Antibody Fv variants against cytochrome c from an unclassified Devosia

Target: MTDGEQIYKYHCWNCHGEGPGKPGTTALAALHGDSLPAVLEERTDLDPEYIRYLVRNGVSIMPHFRQTHISDTQLEALVDYLTRNNLQ

Starting Fv, numbered sequentially along each chain: VH: EVQLVQSGAEVKKPGSSVKVSCKASGGISNNLSVSWVRQAPGQGLEWMGGYNSFRGTTNYAQKFQGRVTITADESTSTAYMELSSLRSEDTAVYYCARHLNLSLSDDIGLEQVLRYWGQGTLVTVSS VL: DIQMTQSPSSLSASVGDRVTITCRASQSIDTYLNWYQQKPGKAPKLLIYDADWLLSGVPSRFSGSGSGTDFTLTISSLQPEDFATYYCQQSYSSVATFGQGTKLEIK

Co-folded model of the target and the binder:
Amino acid sequence: MTDGEQIYKYHCWNCHGEGPGKPGTTALAALHGDSLPAVLEERTDLDPEYIRYLVRNGVSIMPHFRQTHISDTQLEALVDYLTRNNLQ
Amino acid sequence: EVQLVQSGAEVKKPGSSVKVSCKASGGISNNLSVSWVRQAPGQGLEWMGGYNSFRGTTNYAQKFQGRVTITADESTSTAYMELSSLRSEDTAVYYCARHLNLSLSDDIGLEQVLRYWGQGTLVTVSS
Amino acid sequence: DIQMTQSPSSLSASVGDRVTITCRASQSIDTYLNWYQQKPGKAPKLLIYDADWLLSGVPSRFSGSGSGTDFTLTISSLQPEDFATYYCQQSYSSVATFGQGTKLEIK
């Protein structure tokens, strides 16, 4: 498991993972319906810059993560993981 | 990496129209939201209008309403700006700029963050 | 359309100086204010969005602040490569607008 995948599983999966009871996945499903995958790991269109913004600032019920919880190095690894399948 | 490549320079007569293209490539989805910004020689930046592919909307600055038409072809990742009834004061460099991709939220105030810019297209209007 | 007024229109400063450029909106735009840098012959480059969020890769000497109608861009220690024209732009409205620009010259 890569460093980025480990960070994702530790901090993000409980809300953004597949299956029921995942409030982040539920919120993204409500936002996009069927036009984009609700599970973050399945996305191919994520903007690295906007991931950094949202992790540091949060949105709605998603908390912000300070450097003491996700360091800048860990954030870059997380960004690399989440954007690994972006379309060309 | 995201790249925006615009069509080449044009010389036009007053009263005619020009259509500038902007092809996006690289790393980001087929969601194509763009703005068009012009800059006359020695002058500042002037936002002309934009297309938001997430909302399917087009908006124009009041100054250009009725003369500018912005369209997009998402299948080819190409945006277009057509300016009609050209005058000499329309001589400028015309830029396309791709918006920040907001596919993770619906914050309207971040939709027109101009993240990626084309190289610019010089349009010269002279008799 | 929302009017954006920058101050000053031009400015001369020395390497190492702290430089502040201001931008005022004709109505509240919350924090939806972006800053761009443009060097001669080049396309503009995004530096800051949402008033204070520094784009990855932009030097930390750049910072932004403000909300409502009054915003500032600060360069904490001016470098020779910072001479350029700086623009603010509001994205609060569906019709975006730019300030008139501030030309920064290095003494």
């Amino acid at each position: 498991m890569t460093d980025g995948e480990q960070i994702y599983k530790y901090h993000c999966w409980n809300c953004h993972g597949e299956g029921p009871g995942k409030p982040g996945t539920t919120a993204l499903a409500a936002l996009h319906g069927d036009s984009l995958p609700a599970v973050l790991e399945e996305r191919t269109d994520l903007d690295p810059e906007y991931i950094r913004y949202l992790v540091r600032n949060g949105v709605s019920i998603m908390p912000h993560f300070r450097q003491t919880h996700i360091s800048d190095t860990q954030l870059e690894a997380l960004v690399d993981y989440l954007t690994r399948n972006n379309l060309q | 990496e995201v790249q925006l490549v615009q069509s080449g320079a044009e010389v036009k007569k007053p009263g005619s129209s020009v259509k500038v293209s902007c092809k996006a490539s690289g790393g980001i989805s087929n969601n194509l939201s763009v703005s068009w910004v012009r800059q006359a020689p020695g002058q500042g930046l002037e936002w002309m209008g934009g297309y938001n592919s997430f909302r399917g909307t087009t908006n124009y600055a009041q100054k250009f309403q009725g003369r500018v038409t912005i369209t997009a072809d998402e299948s080819t990742s190409t945006a277009y700006m057509e300016l009609s009834s050209l005058r000499s004061e329309d001589t400028a460099v015309y830029y396309c700029a791709r918006h920040l991709n907001l596919s993770l939220s619906d914050d309207i105030g971040l939709e027109q963050v101009l993240r990626y810019w084309g190289q610019g297209t010089l349009v010269t209007v002279s008799s | 359309d929302i009017q954006m007024t920058q101050s000053p229109s031009s400015l001369s400063a020395s390497v190492g100086d702290r430089v502040t450029i201001t931008c005022r909106a004709s109505q509240s735009i919350d924090t939806y204010l972006n800053w761009y840098q443009q060097k001669p012959g080049k396309a503009p480059k995004l530096l800051i969005y949402d008033a204070d969020w520094l784009l990855s890769g932009v030097p930390s000497r750049f910072s932004g602040s403000g909300s409502g109608t009054d915003f500032t861009l600060t360069i904490s220690s001016l470098q020779p490569e910072d001479f350029a024209t700086y623009y603010c732009q509001q994205s609060y409205s569906s019709v975006a607008t730019f300030g008139q620009g501030t030309k920064l010259e290095i003494k």

All structures and outcomes here come from computer modelling, and none has been measured.

1. How does the model classify VH serine 103 to threonine, serine 105 to threonine and leucine 110 to methionine together? As affinity-neutral, so the starting design remains the baseline. In CDR-H3, Thr103 and Thr105 keep most of the serines' hydrogen bonds and add packing against target Leu36, Leu54 and Val59. However, a backbone bond to target Arg43 disappears and Met110 loses target Tyr50, so gains and losses may cancel.

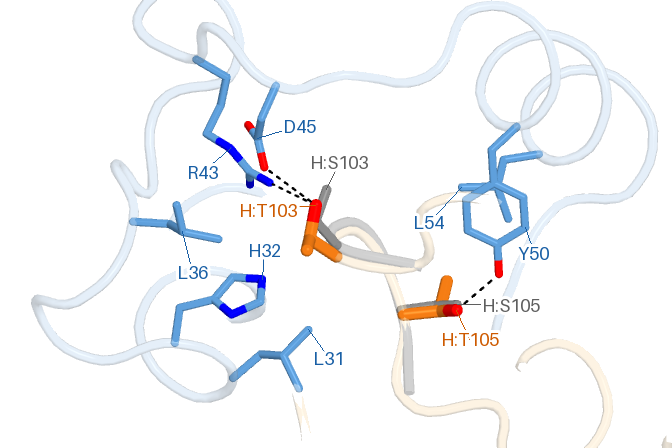
VH serines 103 and 105 to threonine near target Leu36, Arg43 and Tyr50, with old side chains gray, new ones orange and target residues blue. Each close-up shows one of several predicted models, with close polar atoms joined by dashes; the description keeps to bonds found in a majority of the models.

2. If only predicted gains count, does VH tyrosine 116 to serine with VL tyrosine 49 to valine and leucine 55 to tyrosine qualify? It doesn't; predicted binding goes down. VL framework residue Tyr49 hydrogen-bonds to target Glu49 and lies against Tyr53, neither of which a short valine is likely to manage. VL Leu55 also rests on that glutamate, while VH Tyr116 only grazes target Asp47. The variant cannot be placed reliably, and no single mutation can be blamed.

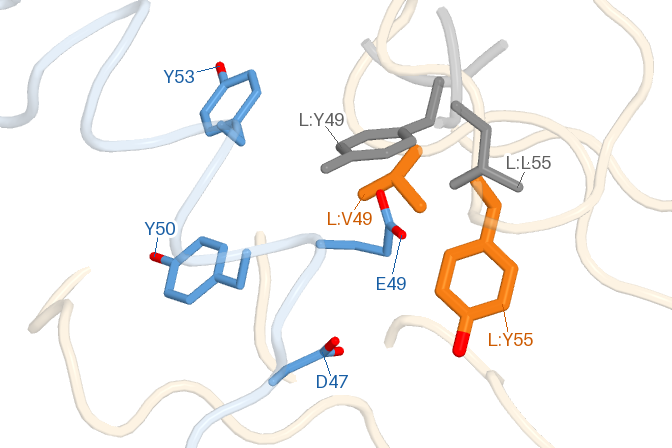
VL tyrosine 49 to valine and leucine 55 to tyrosine near target Glu49 and Tyr53.

3. True or false: VH leucine 102 to glutamate and aspartate 106 to asparagine, with VL serine 56 to histidine, are predicted to outperform the baseline? True, and this variant becomes the baseline. VH Glu102 and Asn106 keep their predecessors' contacts with target Tyr50 and Leu31. In CDR-L2, the larger His56 retains target Glu49 and Arg52 and also reaches Glu76. VH Tyr116 gains a hydrogen bond to target Asp47, although VH Ser103 loses some bonding and VL Trp53 leaves target Arg52. The credit belongs to the set.

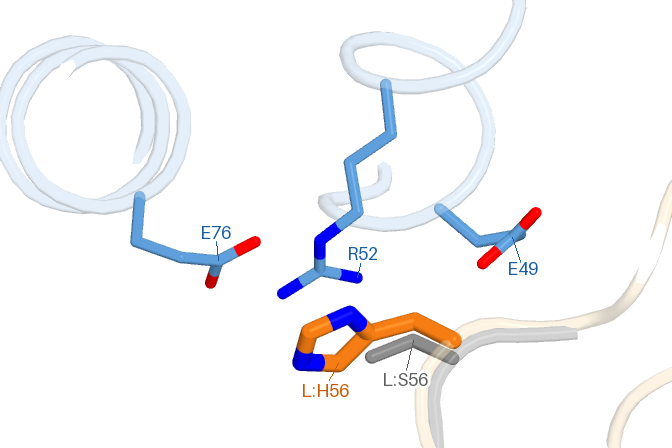
VL serine 56 to histidine near target Glu49, Arg52 and Glu76.

4. Does VH leucine 110 to methionine alone leave predicted binding better or worse? Neither; it looks about equal, and leucine stays. Both side chains lie against target Tyr50 and Tyr53, suggesting that these rings accept either hydrophobic shape.

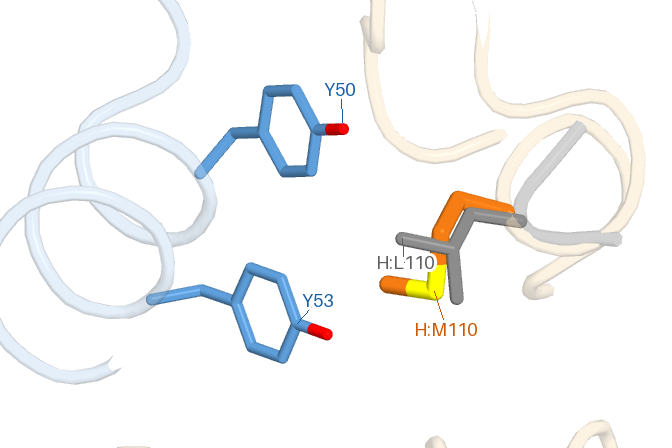
VH leucine 110 to methionine beside target Tyr50 and Tyr53.

5. Is VH serine 29 to lysine predicted to enhance affinity, reduce it or be neutral? It is neutral, and is not kept. The CDR-H1 serine only brushes target Asp45. Lysine rests against target Leu87 without forming a salt bridge, and the loss of VH Tyr116's bond to target Asp47 may offset that contact.

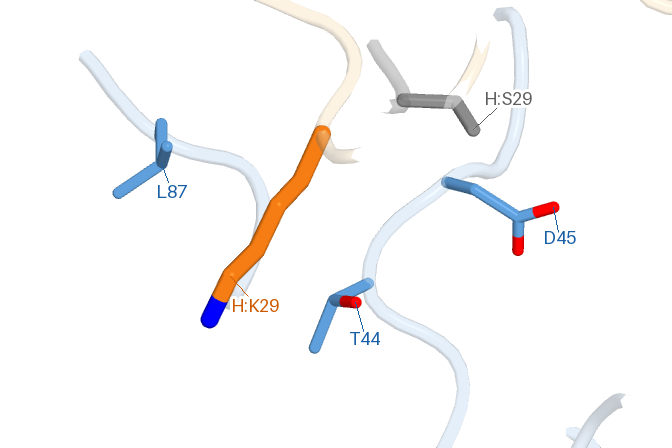
VH serine 29 to lysine near target Asp45 and Leu87.

6. Would VH leucine 100 to tyrosine make a shortlist of predicted improvements? It wouldn't; modelled binding falls. This CDR-H3 leucine fits against target Glu49 and Tyr50. The variant has no dependable modelled arrangement, but a plausible explanation is that a large, rigid ring crowds this space.

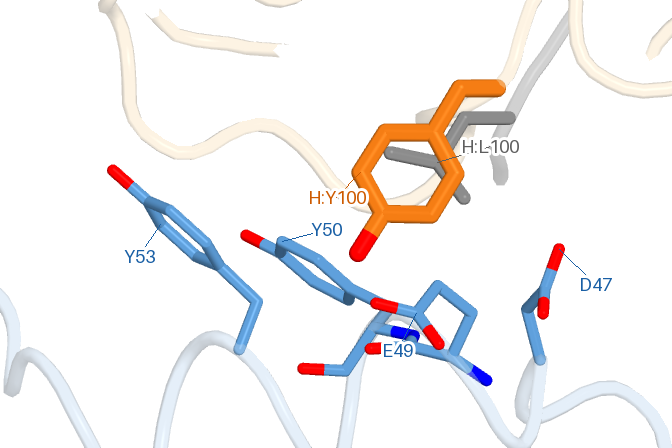
VH leucine 100 to tyrosine near target Glu49 and Tyr50.

7. True or false: VH leucine 100 to tyrosine, leucine 110 to threonine and tyrosine 116 to arginine together would beat the baseline in the model? False, they fall far short, with no trustworthy placement. On top of the tyrosine already seen to be unfavorable, threonine offers less hydrophobic surface to target Tyr50 and Tyr53, and arginine replaces the hydroxyl bonded to target Asp47. Either could deepen the loss.

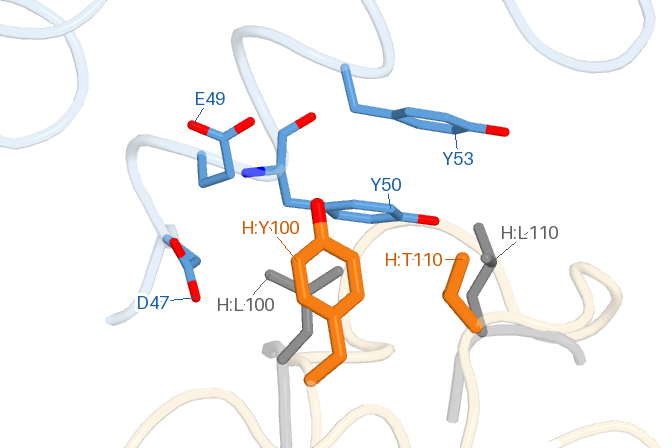
VH leucine 100 to tyrosine and leucine 110 to threonine near target Glu49, Tyr50 and Tyr53.

8. Is predicted binding better or worse with VH leucine 100 to tyrosine, VH leucine 104 to valine and VL leucine 55 to asparagine? Far worse. In the baseline, VH Leu104 nestles among target Leu28, Leu46, Tyr50 and Leu54, and VL Leu55 touches target Glu49. Valine may be too short for that hydrophobic pocket, but the variant's position is uncertain and it also carries the unfavorable VH Tyr100.

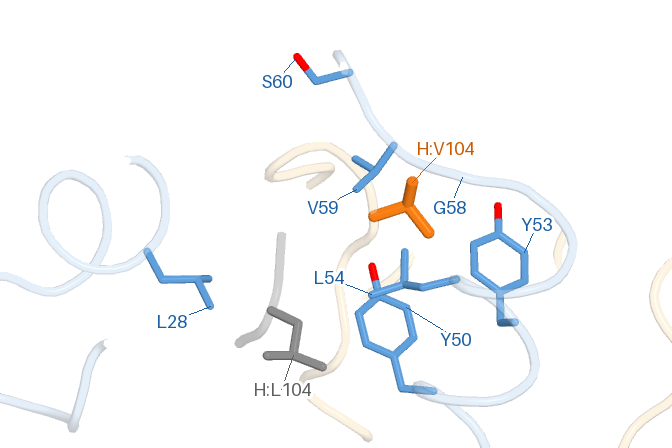
VH leucine 104 to valine, overlaid on the earlier design's pose, near target Leu28, Tyr50 and Leu54.

9. How does the model classify VH glycine 27 to phenylalanine? As affinity-enhancing, making this the new baseline. The CDR-H1 glycine offers only a backbone hydrogen bond with target Leu87. Phenylalanine preserves it and lays a ring against target Asp45, Leu46, Asp47, Pro48 and Asn86. The gain probably comes from covering this loop surface, since even polar residues present carbon atoms to pack against.

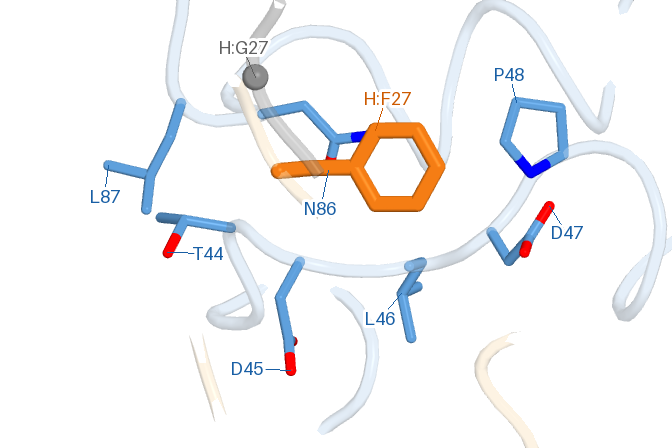
VH glycine 27 to phenylalanine beside target Asp45 to Pro48, Asn86 and Leu87.

10. If only predicted gains count, do VH serine 103 to glutamine, serine 105 to methionine and tyrosine 116 to asparagine qualify together? They don't; modelled binding drops. The variant loses the hydrogen bonds from these positions to target Arg43, Tyr50 and Asp47, respectively, and VH Asn101 lets go of target Asp45 and Asp47. VH Met105 touching target Val59 and a new salt bridge from VH Arg98 to target Asp47 apparently cannot compensate.

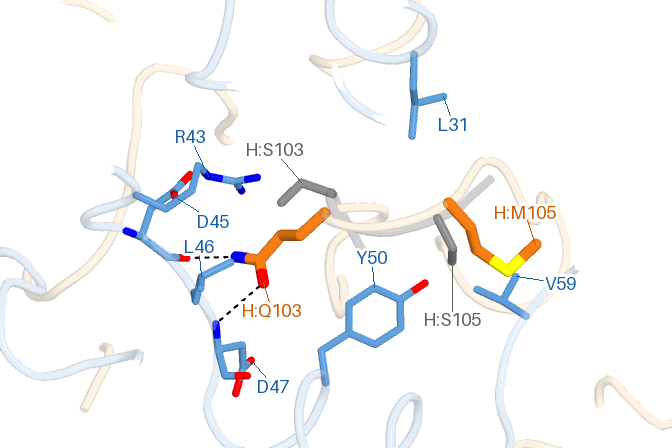
VH serine 103 to glutamine and serine 105 to methionine near target Arg43, Tyr50 and Val59.

11. True or false: VH tyrosine 116 to lysine is expected to outperform the baseline? False, it underperforms by a wide margin. Tyrosine hydrogen-bonds to target Asp47, whereas lysine, despite its complementary charge, finds no lasting contact. VH Leu100 also slips off target Glu49. The rigid ring may both position the hydroxyl and support neighboring residues.

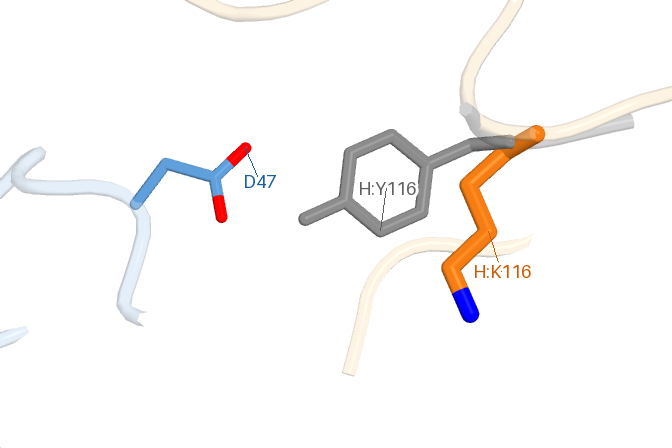
VH tyrosine 116 to lysine near target Asp47.

12. On the current baseline, do VH serine 103 to threonine, serine 105 to threonine and leucine 110 to methionine leave predicted binding better or worse? Better, and all are carried forward. The threonines keep the hydrogen bonds to target Arg43 and Tyr50 while adding packing on Leu36, Leu54 and Val59, though a backbone bond to His32 goes. Unlike in variant 1, VH Met110 holds both target Tyr50 and Tyr53. The same set was neutral there, so its value seems to depend on the surrounding sequence.

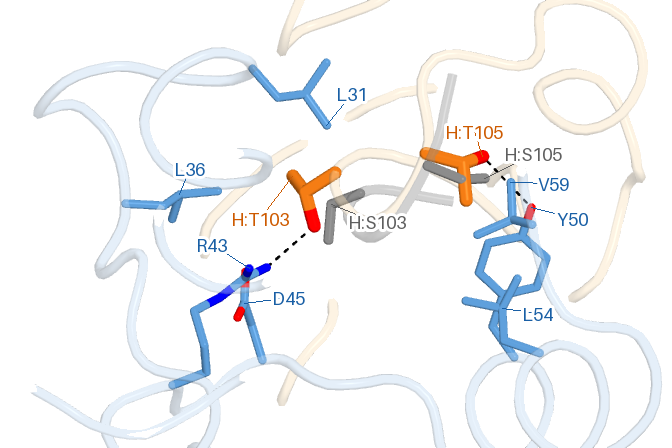
VH serines 103 and 105 to threonine near target Leu36, Arg43, Tyr50, Leu54 and Val59.

13. How does the model classify VH glycine 26 to arginine with VL aspartate 50 to arginine and leucine 55 to glutamine? As strongly affinity-reducing, with no credible bound arrangement. VH Gly26 only skims target Leu87 and Gln88, while VL Asp50 hydrogen-bonds to target Tyr53 and VL Leu55 meets Glu49. A long, positive side chain at VL 50 could disrupt that bond, but the mutations' effects cannot be separated.

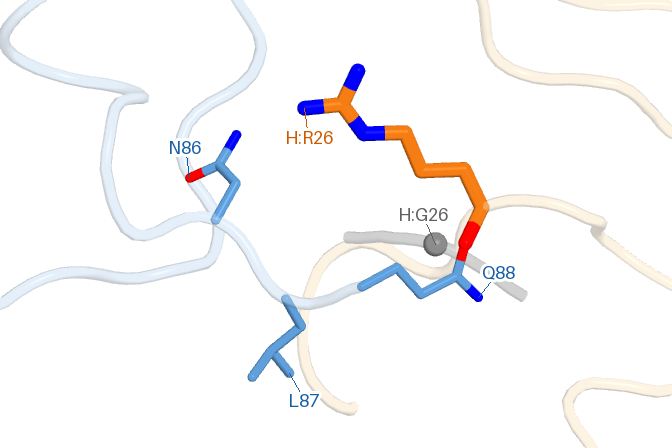
VH glycine 26 to arginine near target Asn86, Leu87 and Gln88.

14. Would VH arginine 115 to leucine make a shortlist of predicted improvements? It wouldn't; predicted binding is flat, so arginine stays. Either residue makes only glancing contact with target Asp47 and Glu49, suggesting that the charge contributes little. Elsewhere, VH Arg98 gains a salt bridge to target Asp47 while VH Phe27 loses some packing.

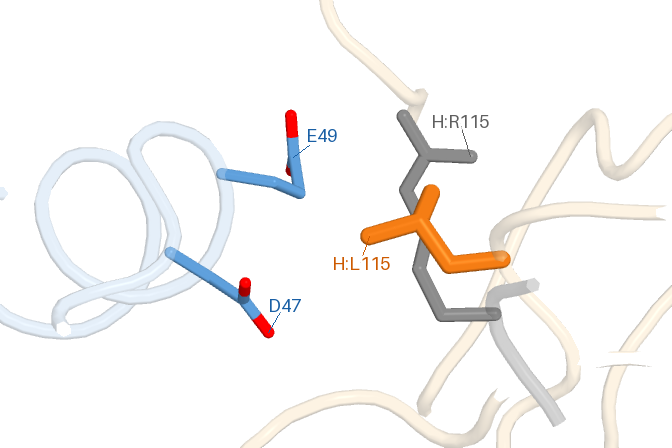
VH arginine 115 to leucine near target Asp47 and Glu49.

15. True or false: VH leucine 104 to threonine would beat the baseline in the model? False, it does worse. Leucine sits against target Leu46, Tyr50 and Leu54, while the shorter, polar threonine merely grazes Leu31. Neighboring VH Thr105 also loses its bond to target Tyr50 and its contact with Leu54, suggesting that the leucine anchors this part of CDR-H3.

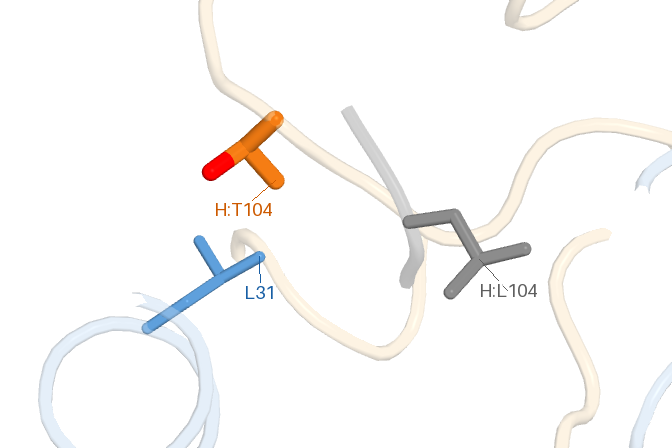
VH leucine 104 to threonine near target Leu31, with the old binder overlaid on the new pose.

16. Does VH phenylalanine 27 to glycine leave predicted binding better or worse? Far worse. The backbone bond with target Leu87 survives, but the ring's packing on Asp45 through Pro48 and Asn86 vanishes. New backbone bonds from VH Asn101 and Thr103 do not appear to make up for it, which supports the explanation for variant 9.

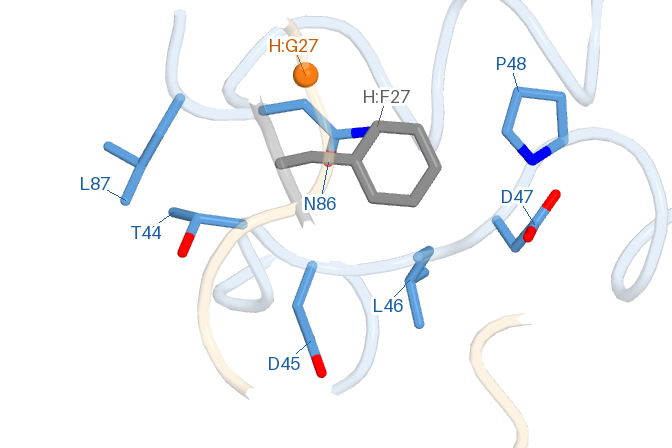
VH phenylalanine 27 to glycine beside target Asp45 to Pro48, Asn86 and Leu87.

The best design overall is variant 12, which also carries the mutations of variants 3 and 9. It is predicted to bind far better than the starting Fv, with moderate confidence in the modelled interface.

Final sequence: VH: EVQLVQSGAEVKKPGSSVKVSCKASGFISNNLSVSWVRQAPGQGLEWMGGYNSFRGTTNYAQKFQGRVTITADESTSTAYMELSSLRSEDTAVYYCARHLNETLTNDIGMEQVLRYWGQGTLVTVSS VL: DIQMTQSPSSLSASVGDRVTITCRASQSIDTYLNWYQQKPGKAPKLLIYDADWLLHGVPSRFSGSGSGTDFTLTISSLQPEDFATYYCQQSYSSVATFGQGTKLEIK

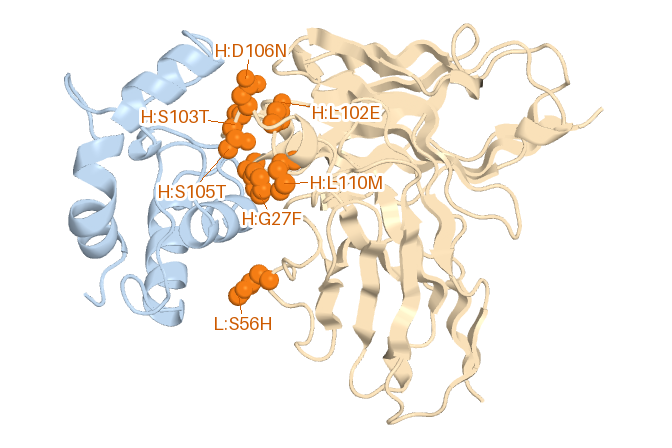
The final complex, with the target pale blue, the binder pale orange and side chains that differ from the start as orange spheres.

What does this target want from a binder? The predictions favor an aromatic ring at VH 27 over the target's Asp45 to Pro48 loop, leucine at VH 104 against target Leu46, Tyr50 and Leu54, and leucine at VH 100 beside target Glu49. They also favor tyrosine at VH 116 for target Asp47, small hydroxyl side chains at VH 103 and 105 for target Arg43 and Tyr50, and leucine or methionine at VH 110. VL Tyr49, Asp50, Trp53, Leu55 and His56 cover the target helix bearing Glu49 and Tyr53, though none was tested alone.

The predictions argue against stripping the ring from VH 27, shortening VH 104, putting tyrosine at VH 100, or trading VH Tyr116 for a positive charge simply because an acidic residue lies nearby.